# Tuning a minibinder against a Streptomyces winged helix-turn-helix regulator

The target is a winged helix-turn-helix transcriptional regulator from an unclassified Streptomyces. Its binding site spans a helical face rich in charged side chains, neighbouring strands, and a loop bearing leucine and prolines.

Target sequence: MASRRGQETNVCGVTAAISVIDGKWKTSLLWLLESGPQRPGELRRRLPGISEKVLTQALREMTEDDLVHREAHDVLPPKTVYSLTDAGRELSALLGPLSDWGHRRLDRLAEARTAS

Starting minibinder, 93 residues: MTPDEILDIALDTIADIKEELEDEYPILDTGWASGTEKLYDEEEDKYIFYVTVTYKNPSEEEAEEIVEKVKELAEEYLAGLKKAKFIFVKEEA

A model of the two together, with the target as the first chain:
């Protein structure tokens, strides 16, 4: 069940999908988690510039949006890991073609700059 | 209040404590709360959460000082969580 963080759910489906990956870090978190479950410290170290507070908030929002799942391994102290849900993995896969489109745009902009 | 709701509050609080302390204690790496509903103290009727304080290669004295400061602030800020108890541990990053 998706969270409503200031967005109306009666808009188009693309707008609804974008609303759950808003902000600076959530697409990067989706991609980092594609390789498997990761601890919060690993995620923080792989996202230079992210503060602990911003990371905690992003992961909580993604959990509320059913994109990631928080799990604690049965050891003491419990080791918390985050992993993609099925919905999160599906959304991450859909971002691949979008990323390809974005990279082609960047290439076109670079070509225009050098042609002038 | 569910154990997940308590954990979310604790995570927010520990993140705030880290930001409060990081200028004074630059070797403080992070603090992270963890717990499951399986960790329950039936005698006290409380869920048990662990706060792991990590640090970058300090002297033993520095490590103890940081953990005690994190514990002091966390116990003050989380006092309202009557269904939780917190265990503080230290870990080199």
């Amino acid at each position: 069940m998706a969270s409503r963080r200031g967005q109306e759910t009666n808009v188009c489906g693309v707008t609804a999908a974008i609303s759950v990956i808003d902000g600076k870090w959530k697409t990067s978190l989706l991609w980092l988690l594609e390789s498997g479950p990761q601890r919060p410290g690993e995620l923080r170290r792989r996202l230079p510039g992210i503060s602990e507070k911003v990371l905690t908030q992003a992961l909580r929002e993604m959990t509320e949006d059913d994109l990631v799942h928080r799990e604690a391994h049965d050891v003491l102290p419990p080791k918390t890991v985050y992993s993609l849900t099925d919905a999160g993995r599906e959304l991450s896969a859909l971002l691949g073609p979008l990323s390809d489109w974005g990279h082609r745009r960047l290439d076109r902009l670079a070509e225009a700059r050098t042609a002038s | 209040m569910t154990p997940d709701e308590i954990l979310d509050i604790a995570l927010d609080t520990i993140a705030d404590i880290k930001e409060e302390l990081e200028d004074e204690y630059p070797i403080l790496d992070t603090g992270w709360a963890s717990g499951t509903e399986k960790l329950y103290d039936e005698e006290e009727d409380k869920y048990i959460f662990y706060v792991t304080v990590t640090y970058k290669n300090p002297s033993e004295e520095e490590a103890e000082e940081i953990v005690e400061k994190v514990k002091e602030l966390a116990e003050e800020y989380l006092a309202g969580l009557k269904k939780a108890k917190f265990i503080f541990v230290k870990e080199e990053a």

All structures and binding effects described here are computed, with none measured. Each design adds substitutions to the template, meaning the best design so far, and is compared with it. Residues belong to the binder unless marked as the target's.

## D8Q, D12W and Y50H

In helix 1, Asp8 and Asp12 form salt bridges with target Arg70 and Arg60 respectively, while Tyr50 in strand 2 rests on target Leu76, Pro77 and Pro78. What happens with glutamine, tryptophan and histidine in their places?

Predicted affinity is far lower, and no reliable binding arrangement emerges. Losing two charge pairs and shrinking the ring against the loop may both contribute.

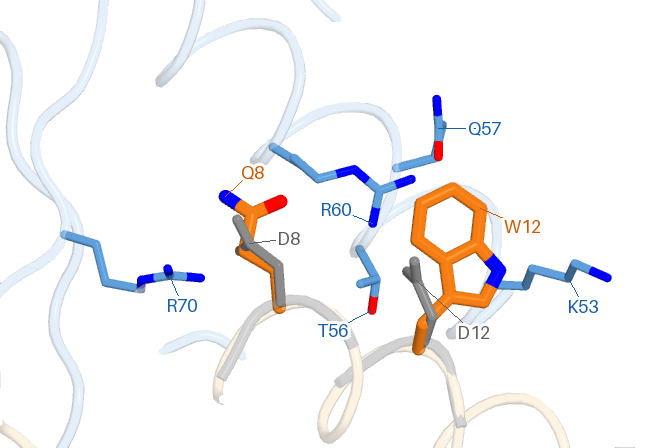
D12W and D8Q laid onto the template's pose, with old side chains gray, new ones orange, and target Lys53, Thr56, Gln57, Arg60 and Arg70 blue. Here and below, any dashes link polar atoms that lie close in one sampled model; some don't hold up in repeat predictions, and the text doesn't count them.

## L7I and L39Y

Leu7 in helix 1 lies against target Arg70, and loop residue Leu39 against target Leu76 and Pro78. How do isoleucine and tyrosine compare?

The design comes out far behind in the prediction, with its placement uncertain. Leucine's particular shape may matter at either site.

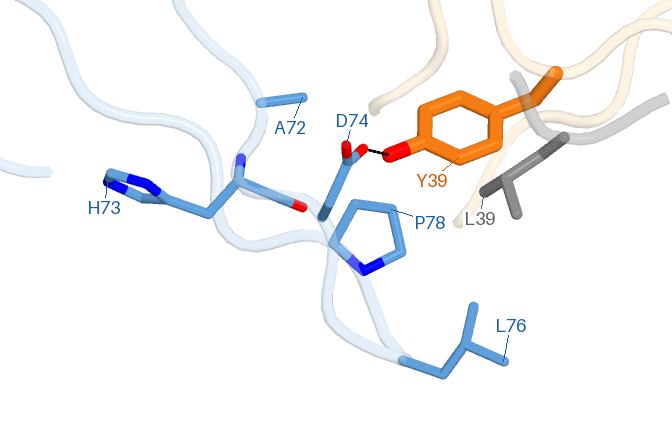
L39Y beside target Asp74, Leu76 and Pro78.

## T30S and G31I

In strand 1, Thr30 hydrogen-bonds to target Glu52, which Gly31 only grazes. What do serine and isoleucine do here?

This design is predicted to bind far better and becomes the template. Both new residues merely brush target Glu52, and Ser30 also skims target Arg44. Elsewhere, Lys18 gains packing and a salt bridge with target Glu52, and Asp4 a backbone hydrogen bond with target Arg70. Replacing flexible glycine with strand-favoring isoleucine may steady the strand, though the two substitutions are not separated.

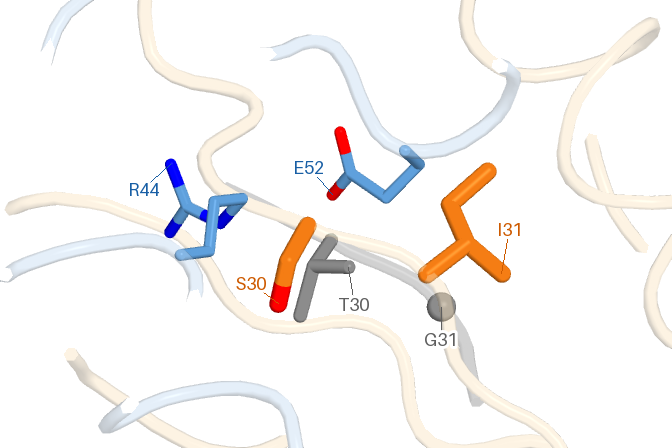
T30S and G31I with target Arg44 and Glu52.

## D12N and I14V

Asp12 pairs with target Arg60, whereas Ile14, also in helix 1, has no lasting target contact. What follows from neutralizing the first and shortening the second?

Predicted affinity is higher, so both substitutions join the template. Asn12 lightly touches target Thr56, and the salt bridge is gone, as are Asp4's backbone hydrogen bond and some packing by Asp8 and Lys18. The contacts do not explain the gain.

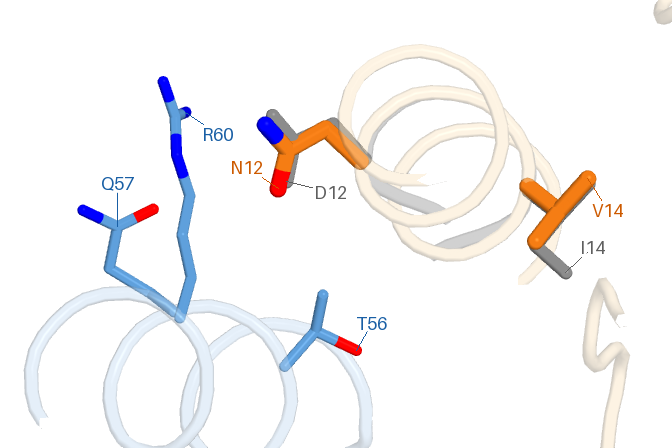
D12N and I14V with target Thr56, Gln57 and Arg60.

## S34R, K38M and L39I

Ser34 in strand 1 hydrogen-bonds to the backbone of target Pro78. In the following loop, Lys38 pairs with target Asp74, and Leu39 meets target Leu76 and Pro78. How do arginine, methionine and isoleucine fare?

They underperform greatly in silico, leaving no dependable pose. Arginine may be too large for serine's close approach, and methionine cannot keep the salt bridge.

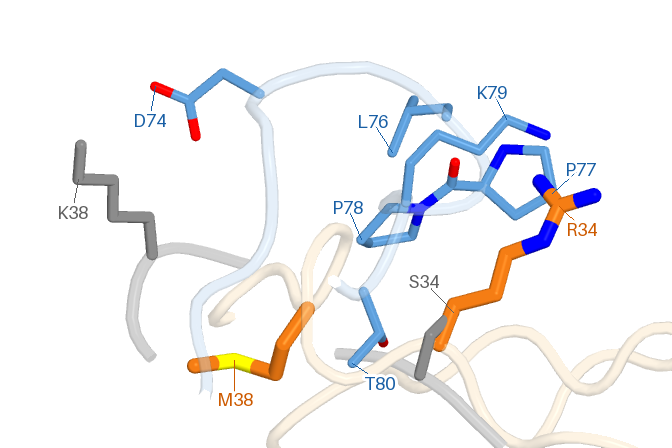
S34R and K38M laid onto the template's pose, near target Asp74, Leu76, Pro77 and Pro78.

## S34R and L39Q

Ser34 and Leu39 both sit against target Pro78. What if they become arginine and glutamine while Lys38 stays?

The pair is predicted to be very harmful, and the binder's position is unresolved. Keeping Lys38 is therefore not enough. Crowding at position 34 and a polar amide facing the nonpolar loop are both plausible causes.

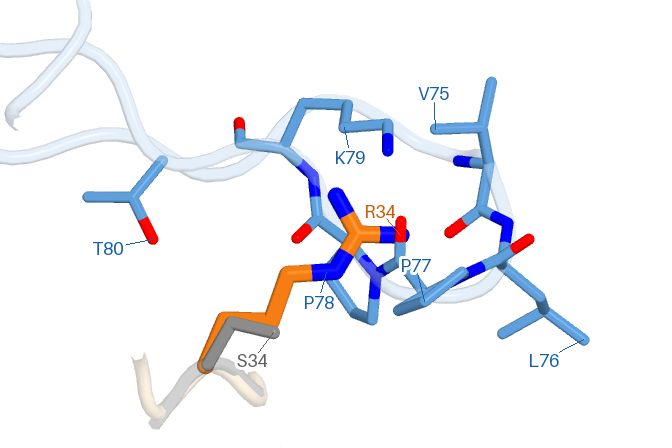
S34R laid onto the template's pose, beside target Val75 through Thr80.

## E19Q and K38I

Glu19 in helix 1 leans on target Lys53, and Lys38 forms a salt bridge with target Asp74. What is the effect of uncharged glutamine and isoleucine?

Predicted affinity is much lower. Gln19 scarcely reaches target Lys53, and Ile38 contacts target Asp74 without balancing its charge. The likely cost is lost electrostatic attraction at one or both sites.

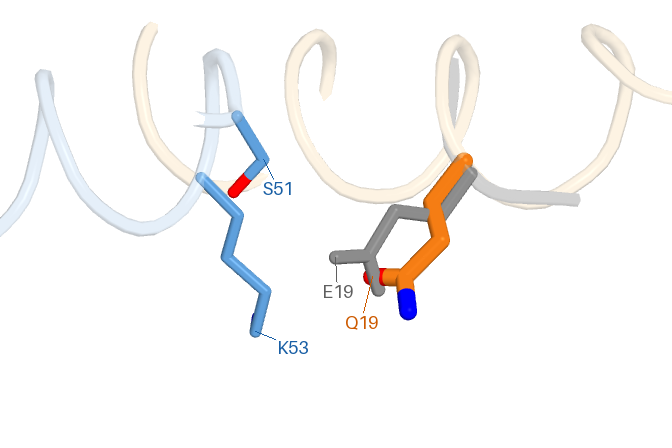
E19Q near target Ser51 and Lys53.

## L11F, N12Q and D29F

In helix 1, Leu11 skims target Thr56, Arg70 and Tyr82, and Asn12 grazes the same threonine. Asp29 in strand 1 pairs with target Arg44. What do two phenylalanines and a glutamine bring?

The design is predicted to bind far worse and cannot be placed reliably. Phenylalanine cannot replace Asp29's charge, and the bulkier helix face may also fit poorly.

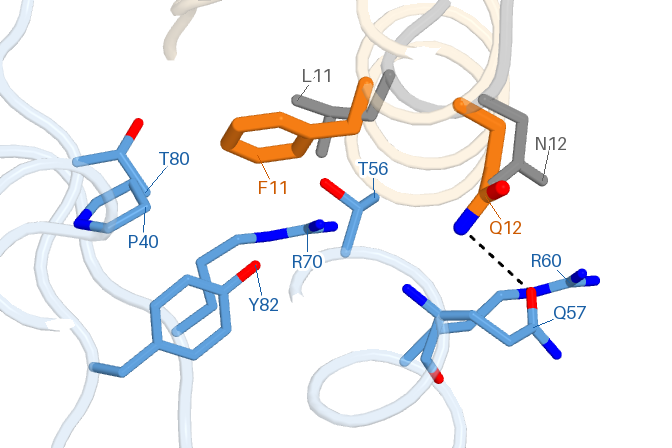
L11F and N12Q with target Thr56, Arg60, Arg70 and Tyr82.

## L7Y, W32F and T52L

Leu7 contacts target Arg70, Trp32 in strand 1 covers target Pro40, and Thr52 in strand 2 just reaches target Pro77. How do tyrosine, phenylalanine and leucine perform?

They come out far behind in the prediction. Yet Tyr7 still meets target Arg70, Phe32 touches target Pro40, Gly41 and Glu52, and Leu52 settles against target Pro77. Asp8 even gains a salt bridge with target Arg60, so the contacts leave the loss unexplained.

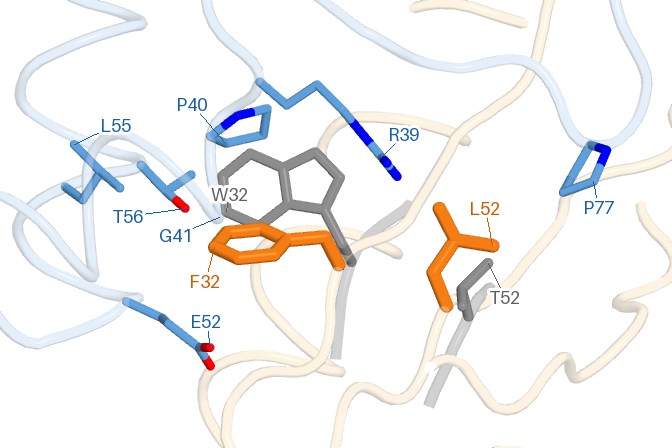
W32F and T52L with target Pro40, Gly41, Glu52 and Pro77.

## D4E, I31V and E91Y

In the current template, Asp4 in helix 1 pairs with target Arg70, Ile31 makes a backbone hydrogen bond with target Glu52, and Glu91 in strand 3 brushes target Lys79. What changes with glutamate, valine and tyrosine?

Predicted affinity is lower. Glu4 and Val31 preserve their interactions and Ser30 gains a hydrogen bond to target Glu52, while Tyr91 finds no steady partner. Weaker attraction to target Lys79 is one possible cause.

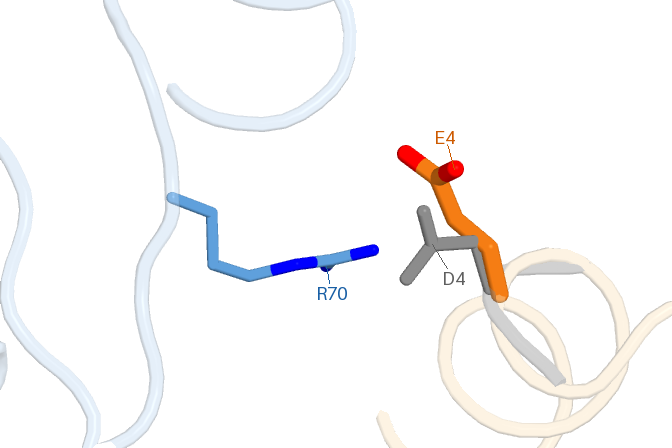
D4E beside target Arg70.

## S30T and K56T

Ser30 lightly touches target Arg44 and Glu52, and loop residue Lys56 has no persistent target contact. What if both become threonine?

The design underperforms in silico, although Thr30 hydrogen-bonds to target Arg44 and presses against target Glu52, which also gains a salt bridge from Lys18. These added contacts do not account for the decline.

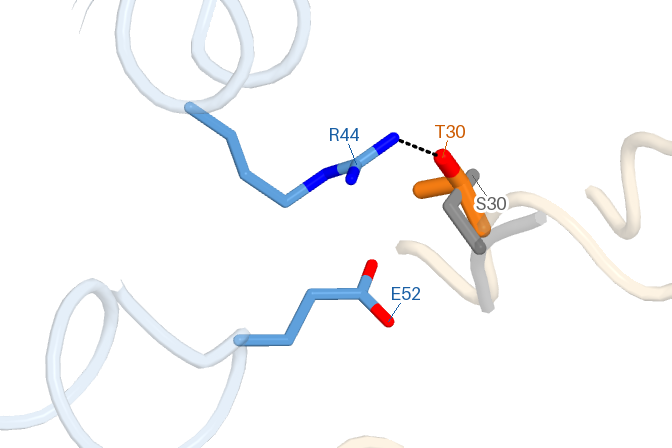
S30T with target Arg44 and Glu52.

## A33I and E91N

Ala33 in strand 1 grazes target Thr80, as Glu91 does target Lys79. How does the binder respond to isoleucine and asparagine?

It is predicted to bind much worse, with no trustworthy pose. Isoleucine may crowd the strand. Asparagine, like tyrosine before it, also removes the negative charge at position 91.

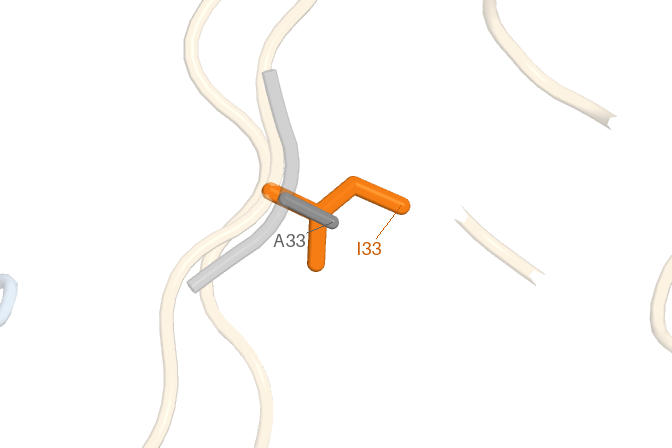
A33I, with no target residue close enough to draw.

## L7F and T13V

Leu7 rests on target Arg70, while Thr13 in the same helix makes no steady target contact. What comes of phenylalanine and valine?

Predicted affinity is far lower, even though Phe7 reaches both target Arg70 and Thr80 and Lys18 gains a salt bridge with target Glu52. Every design replacing Leu7 falls well behind, suggesting a preference for leucine's shape, but each carries other substitutions.

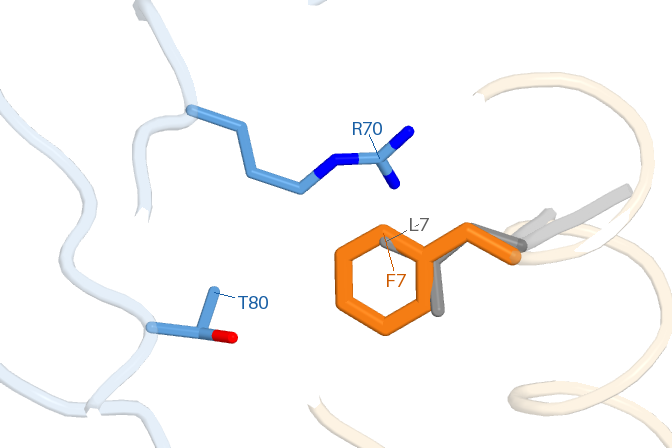
L7F with target Arg70 and Thr80.

## S30Y and L39V

Ser30 sits loosely by target Arg44 and Glu52, and Leu39 lies on target Leu76 and Pro78. What results from enlarging one to tyrosine and shortening the other to valine?

The combination is predicted to be very harmful, and its docking is uncertain. Tyrosine may overfill its space, or valine may fall short of the target loop.

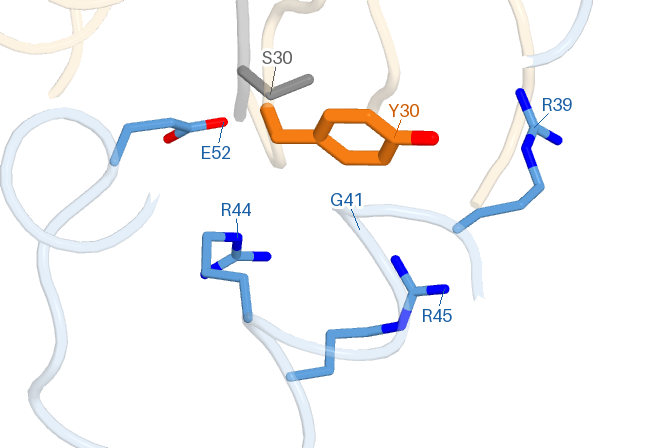
S30Y near target Arg39, Gly41, Arg44, Arg45 and Glu52.

## A15L, E19Q and D29T

Ala15 and Glu19 in helix 1 contact target Lys53, and Asp29 pairs with target Arg44. Where do leucine, glutamine and threonine leave the design?

It comes out far behind in the prediction. Leu15 meets target Glu52 and Thr56, but Gln19 and Thr29 make only glancing contacts. Target Glu52 gains a hydrogen bond from Ser30 and loses the backbone one with Ile31. Removing two acids beside positive target residues probably outweighs any new packing.

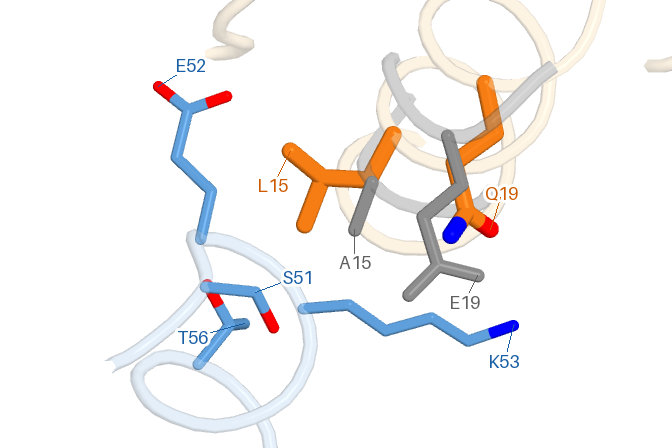
A15L and E19Q with target Ser51, Glu52, Lys53 and Thr56.

## P3K, Y55L and K56T

Pro3 in helix 1, Tyr55 in strand 2 and Lys56 in the next loop all lack steady target contacts. What happens with lysine, leucine and threonine?

The design outperforms the template in silico and replaces it. None of the new residues engages the target steadily, though Ser30 gains a hydrogen bond to target Glu52. An indirect effect through the binder's fold is plausible, but no single substitution can be credited.

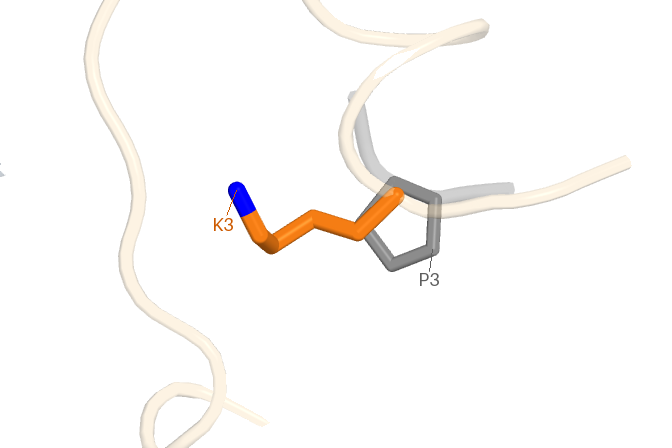
P3K, with no target residue near enough to show.

## The resulting binder

The best design overall carries P3K, D12N, I14V, T30S, G31I, Y55L and K56T. It is predicted to bind far better than the starting minibinder, and its interface is modelled with confidence.

Final sequence: MTKDEILDIALNTVADIKEELEDEYPILDSIWASGTEKLYDEEEDKYIFYVTVTLTNPSEEEAEEIVEKVKELAEEYLAGLKKAKFIFVKEEA

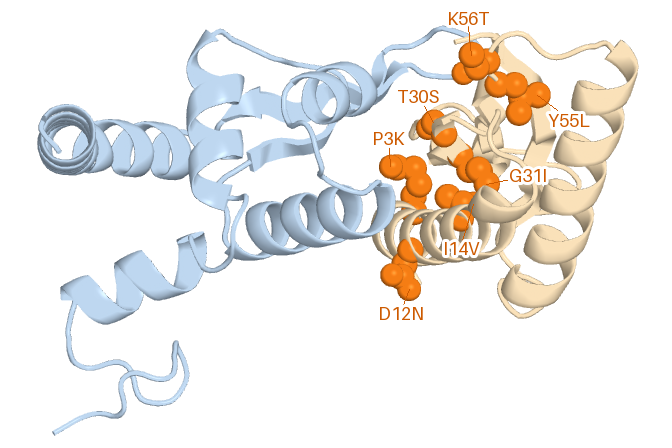
The final complex, with the target pale blue, the binder pale orange, and side chains that differ from the start as orange spheres.

## What this target wants from a binder

The predictions favor acids facing the target's positive residues: Asp4 and Asp8 at target Arg70, Asp16 and Glu19 at target Lys53, and Asp29 at target Arg44. Lys38 supplies the opposite pairing with target Asp74. Position 12 can be neutral, at least alongside Val14.

In strand 1, they favor small, polar Ser30 together with Ile31 beside target Glu52, and the broad ring of Trp32 over target Pro40. The target loop from Leu76 to Pro78 is held by Ser34's hydrogen bond and by nonpolar surfaces from Thr36, Leu39, Tyr50 and Val89. On helix 1, Leu7 and compact Ala15 add packing.

Designs fare worse in the predictions when they replace Leu7 or Leu39, remove the charge at 19, 29, 38 or 91, or add bulk at 30, 33 or 34. Because substitutions always come in groups, these cautions are inferences. Extra contacts alone are a poor guide, since several designs gain them while predicted affinity falls.